# Nanobody mutations at a mixed polar and aromatic site on p-cresol methylhydroxylase

This site on bacterial p-cresol methylhydroxylase places arginines and acidic residues beside aromatic and aliphatic side chains, spread over helices and loops. A binder must cover the nonpolar surface without burying charged or polar groups unpaired. All structures and outcomes described here are computed, not measured.

Target sequence: MKSAIRTTIAMAALLGAALPAAGAEPEGKEVFDRYCIHCHGPGNETPGTLQLARTRGKELALLTERTDLAPEYIRHVVRHGLRSMPAFVPSELTDAHLEALVRYLTAGR

Starting nanobody: QVQLVESGGGLVQAGGSLRLSCAASGSISIYLSMGWYRQAPGKQRELVAAISYDGTINYADSVKGRFTLSRDNAKNTVYLQMNSLKPEDTAVYYCNVDSPDDYWGQGTQVTVSS

The two are predicted to dock like this:
């Protein structure tokens, strides 16, 4: 159970356990897909993308393709909402998931 | 709380130039960009040029190569140099700060006669 005997492999097992959880990229994308994509996805029917196309132009409509999103701006609008976009409280979307979302949305710089 | 003061519009012949300026008075703590949008009669408002908080400048394809956006960080002011103006550039030009409060100026008319 403990495993001194398992120590040579325990390092490998710990690495193995970390491997399944090591998906920082999938984590941010998973947060986006769970909470954001239905309004901000690439579709002619997603209301967030359509609203941004009307207010900011087609070039800035799809969030996942923008390169101008400020990390603090993302944190602010997710926590406080923006017009018809709802606010997401930490019990619903944790601070750790918010940071993963921020990294995901700003990775394409 | 923040006011945007636009200036520099007017009437100009095709091929001419104008320089617009927009000064923000007040504190802007969170924003994505500062820049210019325009709206011609019967059309939707469209992006002309904006400078992001990180300094990246985006231009609409229709103005690229003719218009130049610049920013004076010390004065919180953006300028739009419009060269080689065409009649289709005729519109009301609005300064915008893309922030949660979404600040807009009152607009300045640019008219390009043929």
């Amino acid at each position: 159970m403990k495993s001194a005997i398992r120590t040579t492999i325990a390092m490998a097992a710990l690495l193995g356990a970390a491997l399944p959880a090591a998906g920082a990229e999938p984590e941010g994308k998973e947060v986006f897909d769970r909470y954001c994509i239905h309004c901000h996805g690439p579709g002619n029917e997603t209301p967030g993308t359509l609203q941004l196309a009307r207010t900011r132009g087609k070039e800035l409509a799809l969030l996942t393709e923008r390169t101008d999103l400020a990390p603090e701006y993302i944190r602010h609008v997710v926590r406080h909402g923006l017009r018809s976009m709802p606010a997401f409280v930490p019990s619903e979307l944790t601070d750790a998931h918010l940071e993963a979302l921020v990294r995901y949305l700003t990775a394409g710089r | 709380q923040v006011q945007l003061v636009e200036s520099g519009g007017g009437l100009v012949q095709a091929g001419g130039s104008l320089r617009l300026s927009c000064a923000a008075s007040g504190s802007i703590s969170i924003y994505l960009s500062m820049g210019w949008y325009r709206q011609a009669p019967g059309k939707q408002r469209e992006l002309v040029a904006a400078i992001s908080y990180d300094g990246t400048i985006n231009y609409a394809d229709s103005v690229k190569g003719r218009f130049t956006l610049s920013r004076d960080n010390a004065k919180n002011t953006v300028y739009l140099q419009m060269n080689s103006l065409k009649p289709e550039d005729t519109a009301v030009y609005y300064c915008n700060v893309d922030s949660p409060d979404d600040y807009w100026g009152q607009g300045t008319q640019v008219t390009v006669s043929s």

Numbering is sequential along each chain and follows no antibody scheme. In the starting model, binder I30, L32 and P100 lie against target Y73 and its neighbours, while binder Y53 meets target L69 and A70. Binder Y37, N96, D98 and D102 surround target R56. Each mutant is compared with the parent, the best design so far, and mutations always refer to the binder.

## Y31R

Mutant Y31R has diminished predicted binding. In the parent, this CDR1 tyrosine only grazes target Y73, and the mutant cannot be placed reliably on the target. So marginal a contact does not explain the loss.

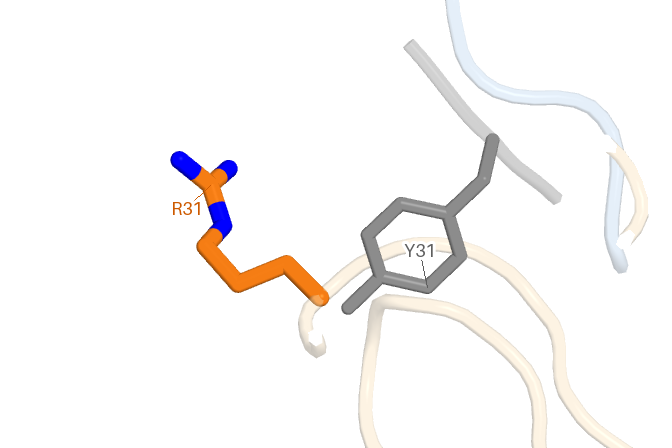
Y31R laid onto the parent's pose, with the old side chain gray and the new one orange; target residues, blue in the close-ups, are too distant to be drawn here. These views use one predicted model apiece and draw its polar contacts as dashes; only those that persist from model to model count as bonds in the text.

## L32R

Variant L32R has lower predicted affinity than the parent. The CDR1 leucine rests against target L69, A70 and Y73, whereas the arginine variant has no dependable binding mode. This nonpolar patch probably accommodates a charged side chain poorly.

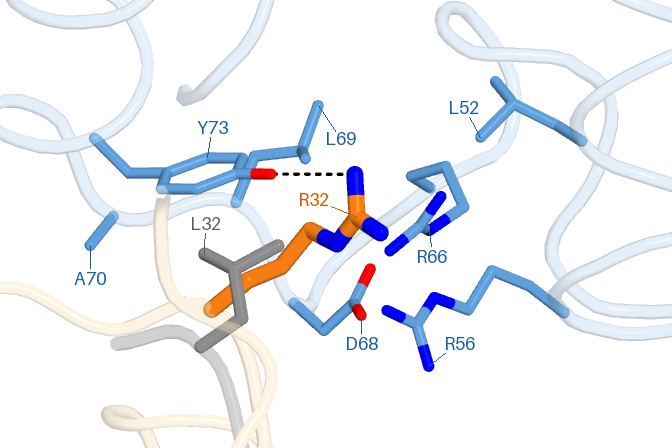
L32R with target L69, A70, Y73 and surrounding residues.

## Y53R+D98G

When Y53R+D98G is applied, binding is expected to weaken. Y53 in CDR2 hydrogen-bonds to the target L69 backbone and touches L69 and A70, while D98 in CDR3 forms a salt bridge with target R56. The mutant's pose is uncertain, and either mutation could be responsible.

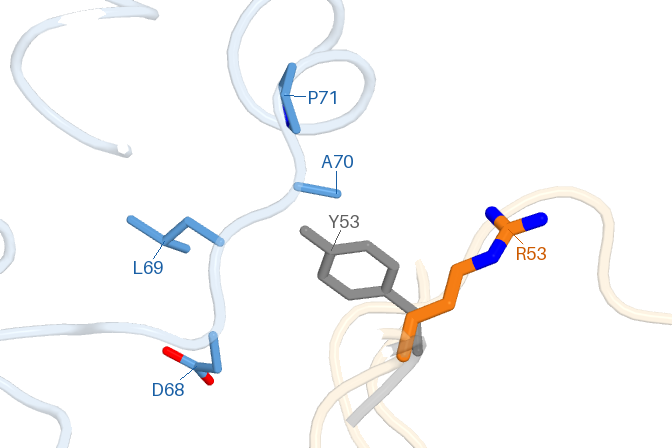
Y53R with target D68, L69, A70 and P71.

## I30W+L32W+S99V

The I30W+L32W+S99V variant is predicted to bind less well than the parent. I30 in CDR1 contacts target Y73 and H76, L32 sits alongside, and S99 in CDR3 only brushes target Y73. No reliable complex emerges. The tryptophans may crowd the surface, although no mutation is isolated.

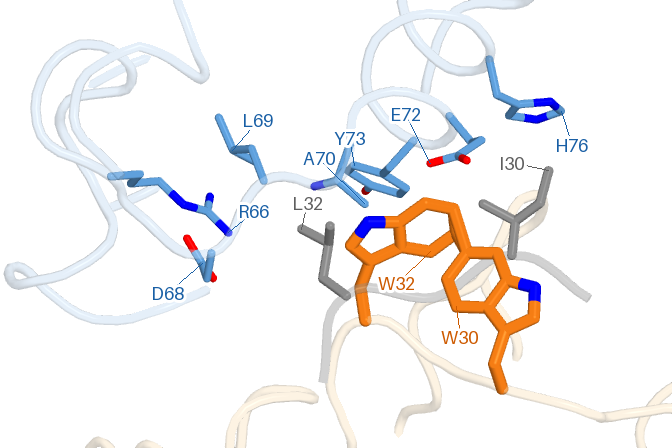
I30W and L32W with target residues including L69, A70, Y73 and H76.

## N96D

N96D, placed in the parent, shifts predicted binding unfavorably. The CDR3 asparagine hydrogen-bonds to target R56, and the mutant's placement is unresolved. Aspartate could in principle pair with that arginine, but binder D98 and D102 already do, so further negative charge may be unwelcome.

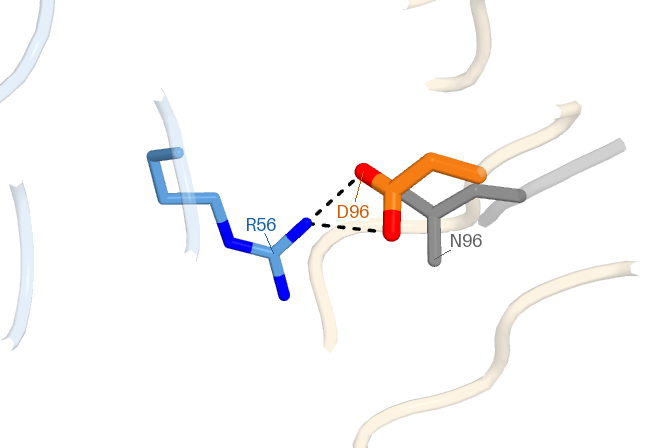
N96D with target R56.

## L32W+N96L

Mutant L32W+N96L shows reduced binding in the model and lacks a well-defined pose. Tryptophan enlarges the side chain facing target L69, A70 and Y73, and leucine cannot make the N96 hydrogen bond to target R56. Either could account for the result.

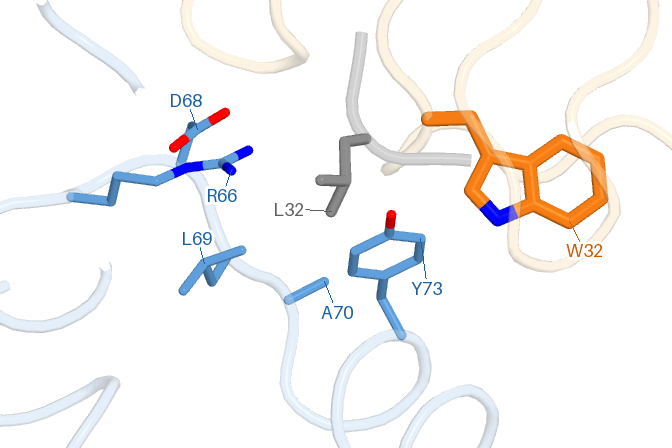
L32W with target R66, D68, L69, A70 and Y73.

## N96H+D98L+D102E

Variant N96H+D98L+D102E falls below the parent in computed affinity. All three CDR3 positions engage target R56 in the parent, and D102 also pairs with target R83. The mutant has no trustworthy pose. Leucine gives up the charge at 98, but the reshaped polar side chains may also contribute.

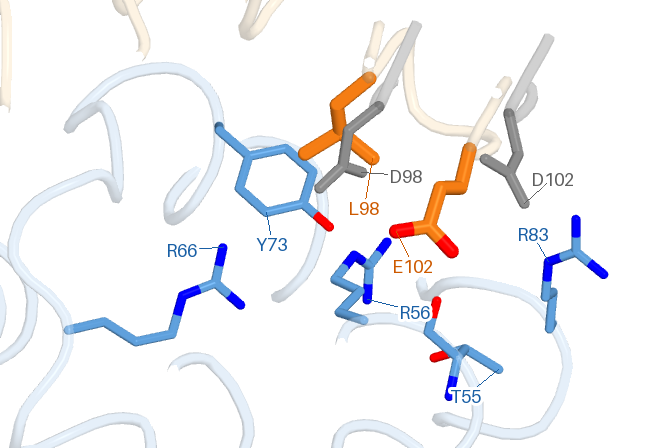
D98L and D102E with target T55, R56, R66, Y73 and R83.

## L32K+Y53F

With L32K+Y53F applied, the modelled interaction weakens and the pose becomes uncertain. Lysine brings charge to the nonpolar patch at target L69, A70 and Y73. Phenylalanine keeps the ring but lacks the hydroxyl, the likely partner of the target L69 backbone. Their effects cannot be separated.

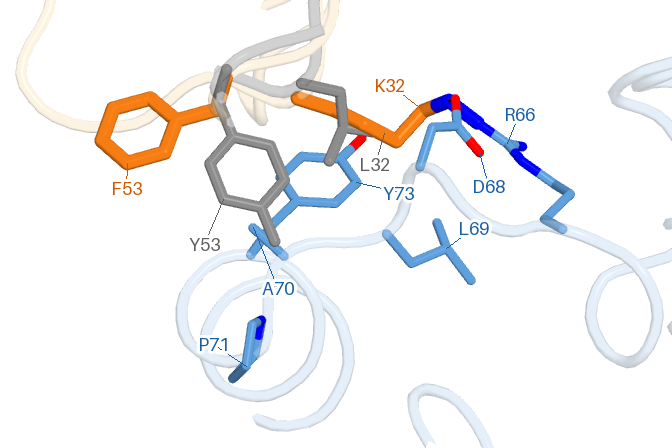
L32K and Y53F with target residues including L69, A70, P71 and Y73.

## Y53M+S99V

The Y53M+S99V variant is predicted to be a poorer binder than the parent. Methionine offers neither ring nor hydroxyl to target L69 and A70, and valine replaces a serine at the fringe of target Y73. Without a reliable mutant pose, the cause remains open.

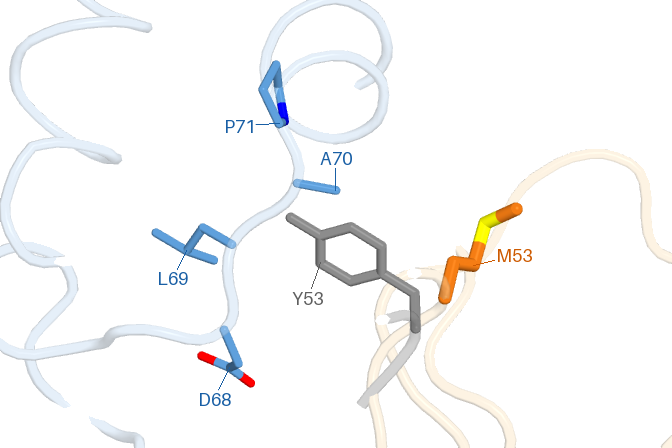
Y53M with target D68, L69, A70 and P71.

## D54N

D54N shifts predicted binding favorably and becomes the parent. The CDR2 aspartate has no persistent target contact, whereas asparagine hydrogen-bonds to the target T67 backbone. Binder S52 also gains contact with target D68, and binder Y53 with target P71. The amide can donate a hydrogen bond and removes a negative charge near target D68, which plausibly lets the loops settle together.

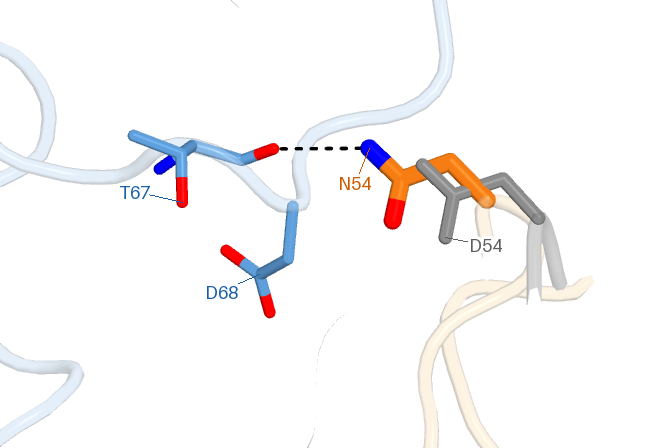
D54N with target T67 and D68.

## I30P+S99T

Mutant I30P+S99T has greatly diminished predicted binding. In this parent, I30 lies against target E72, Y73 and H76, while S99 remains peripheral. The mutant cannot be positioned with confidence. Proline may distort CDR1 at a contact point, though a role for threonine is not excluded.

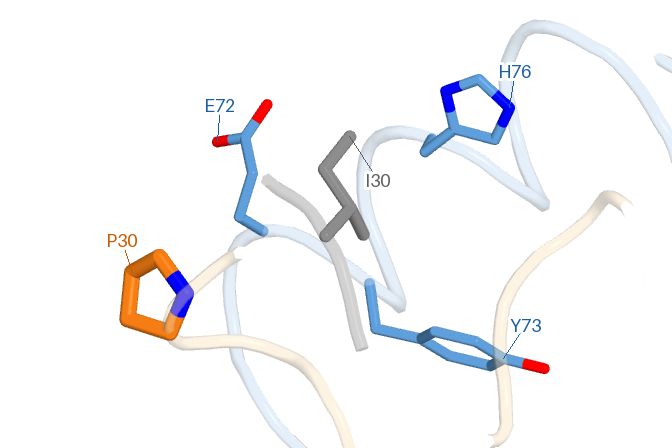
I30P laid onto the parent's pose, with target E72, Y73 and H76.

## Y31P+S52A

Variant Y31P+S52A has much higher predicted affinity and is carried forward. Y31 only grazes target A70 and Y73, and proline makes no lasting contact. Alanine in CDR2 keeps the serine's contact with target D68, while binder Y53 loses its contacts with target A70 and P71. These changes do not explain the gain. Proline might favor a suitable CDR1 shape, but neither mutation is tested alone.

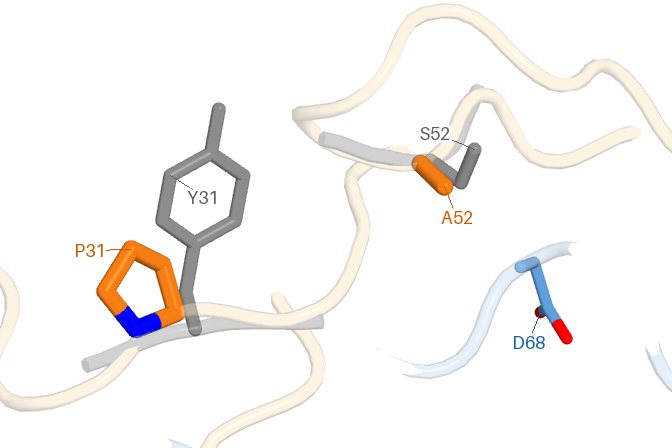
Y31P and S52A with target D68.

## I30Y+N54R

When I30Y+N54R is applied, binding is expected to weaken sharply. Tyrosine touches the same target E72, Y73 and H76 as isoleucine. Arginine trades the hydrogen bond to the target T67 backbone for contact with target A70, and binder T56 loses its packing against target T67 and D68. This suggests a disturbed CDR2 fit, without ruling out a cost from tyrosine.

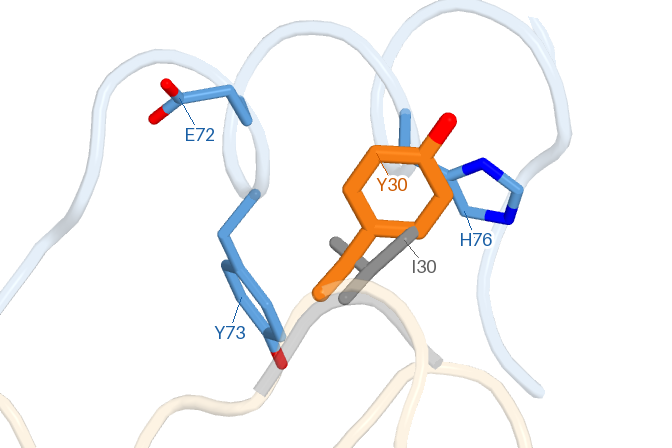
I30Y with target E72, Y73 and H76.

## D98G

The D98G variant is predicted to bind far less well than the parent. Here D98 lies against target R56, forms a salt bridge with it and hydrogen-bonds to target Y73. Glycine can supply none of these side-chain interactions, and no reliable pose remains. This single mutation supports a central role for the aspartate.

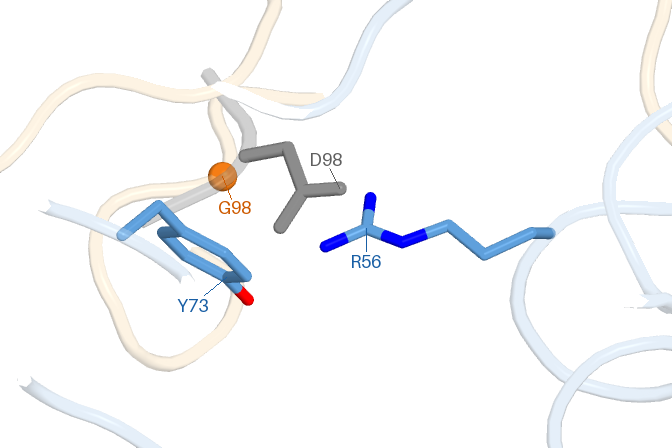
D98G with target R56 and Y73.

## P100L

P100L, placed in the parent, shifts computed binding unfavorably. Leucine preserves the CDR3 proline's contacts with target Y73 and H76, but binder L32 loses contact with target A70. The compact, rigid proline may seat the loops better than a longer nonpolar side chain.

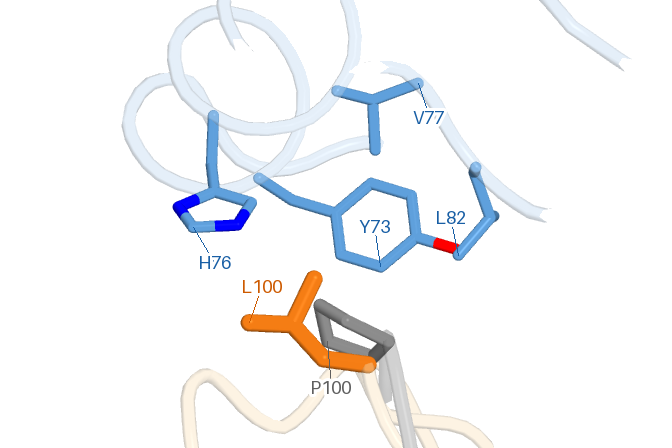
P100L with target Y73, H76, V77 and L82.

## N58R

Mutant N58R has sharply reduced predicted binding. Both side chains at this CDR2 position touch target L60. However, binder framework residue L47 loses contact with target L60, and binder T56 loses its packing and hydrogen bond at target T67. The long, charged arginine probably displaces its neighbours from the target loop.

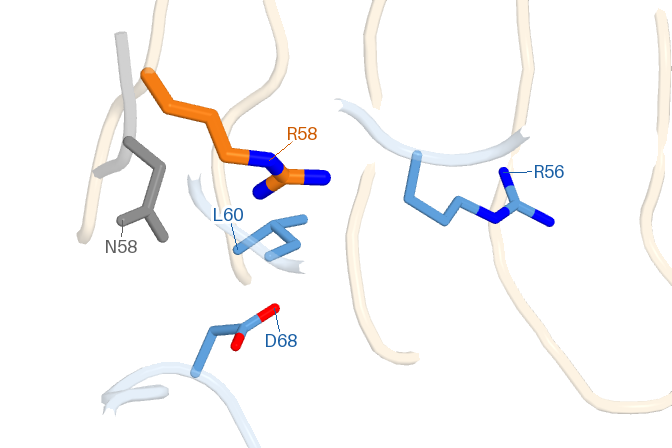
N58R with target R56, L60 and D68.

## I30H+Y59H+D102Q

Variant I30H+Y59H+D102Q has increased predicted affinity and becomes the parent. Histidine at 30 exchanges broad contact with target E72, Y73 and H76 for packing and a hydrogen bond focused on H76. Position 59 in CDR2 only skims target E59, before and after. Glutamine at 102 replaces a salt bridge to target R56 with packing and a hydrogen bond, and also bonds to the target T55 backbone.

Elsewhere, binder Y37 gains a hydrogen bond to the target R56 backbone, and the binder P100 backbone gains one to R56. Binder N96 loses its bond to that arginine, and binder D98 shifts its packing from target R56 to Y73 while keeping the salt bridge. A like-charge approach between binder D61 and target E59 disappears. The rearranged polar network may explain the gain, but no single mutation can be credited.

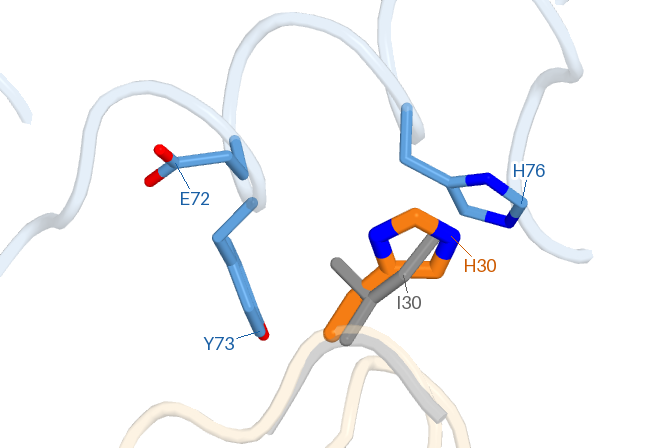
I30H with target E72, Y73 and H76.

## L32T+D98I+P100L

With L32T+D98I+P100L applied, modelled binding weakens greatly and the pose is unresolved. Threonine offers less nonpolar surface to target L69, A70 and Y73, and isoleucine cannot make the polar bonds of D98 to target R56 and Y73. Leucine replaces a proline that now contacts target Y73, H76, V77 and L82. Any of these may contribute.

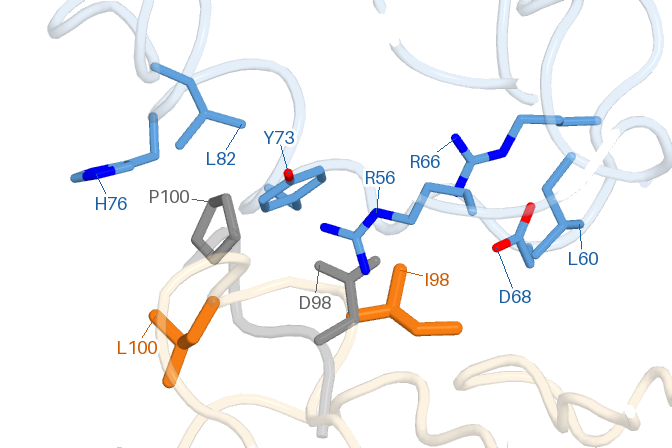
D98I and P100L with target residues including R56, Y73, H76 and L82.

## The resulting design and the preferences of the site

The best design overall carries I30H+Y31P+S52A+D54N+Y59H+D102Q. It is predicted to bind far better than the starting nanobody, and its interface is modelled with confidence.

Final sequence: QVQLVESGGGLVQAGGSLRLSCAASGSISHPLSMGWYRQAPGKQRELVAAIAYNGTINHADSVKGRFTLSRDNAKNTVYLQMNSLKPEDTAVYYCNVDSPDQYWGQGTQVTVSS

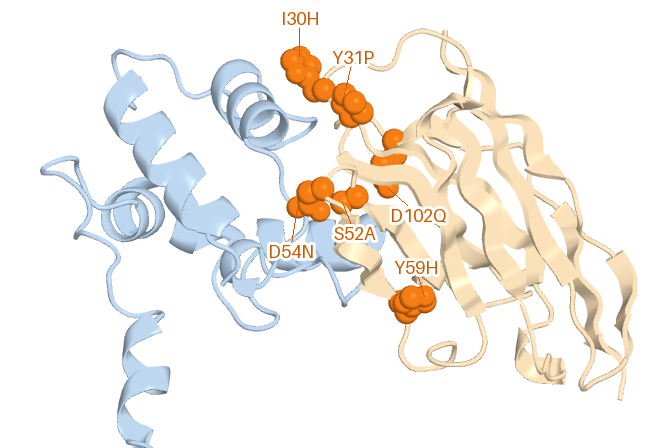
The final complex, with the target pale blue, the binder pale orange and side chains that differ from the start as orange spheres.

The predictions favor aspartate at binder position 98, bridging target R56 and Y73. Around target R56 they favor neutral hydrogen-bonding partners: framework Y37, the P100 backbone and Q102. On the nonpolar surface, they favor leucine at 32 against target L69, A70 and Y73, and proline at 100 against target Y73, H76, V77 and L82.

Along the target loops, the favored arrangement has binder N54 and T56 bonding to the target T67 backbone, a small binder A52 against target D68, and binder L47 and N58 against target L60. Histidine at binder position 30 pairs with target H76. Support for H30, P31, A52, H59 and Q102 comes only from combined mutations.

The predictions disfavor removing the D98 carboxylate, adding an acid at 96, replacing P100 with leucine, and placing arginine at 31, 32 or 58. Every mutant that replaces L32 or Y53 is also predicted to bind less well, although most carry other mutations and Y53 is not among the main contacts of the final model.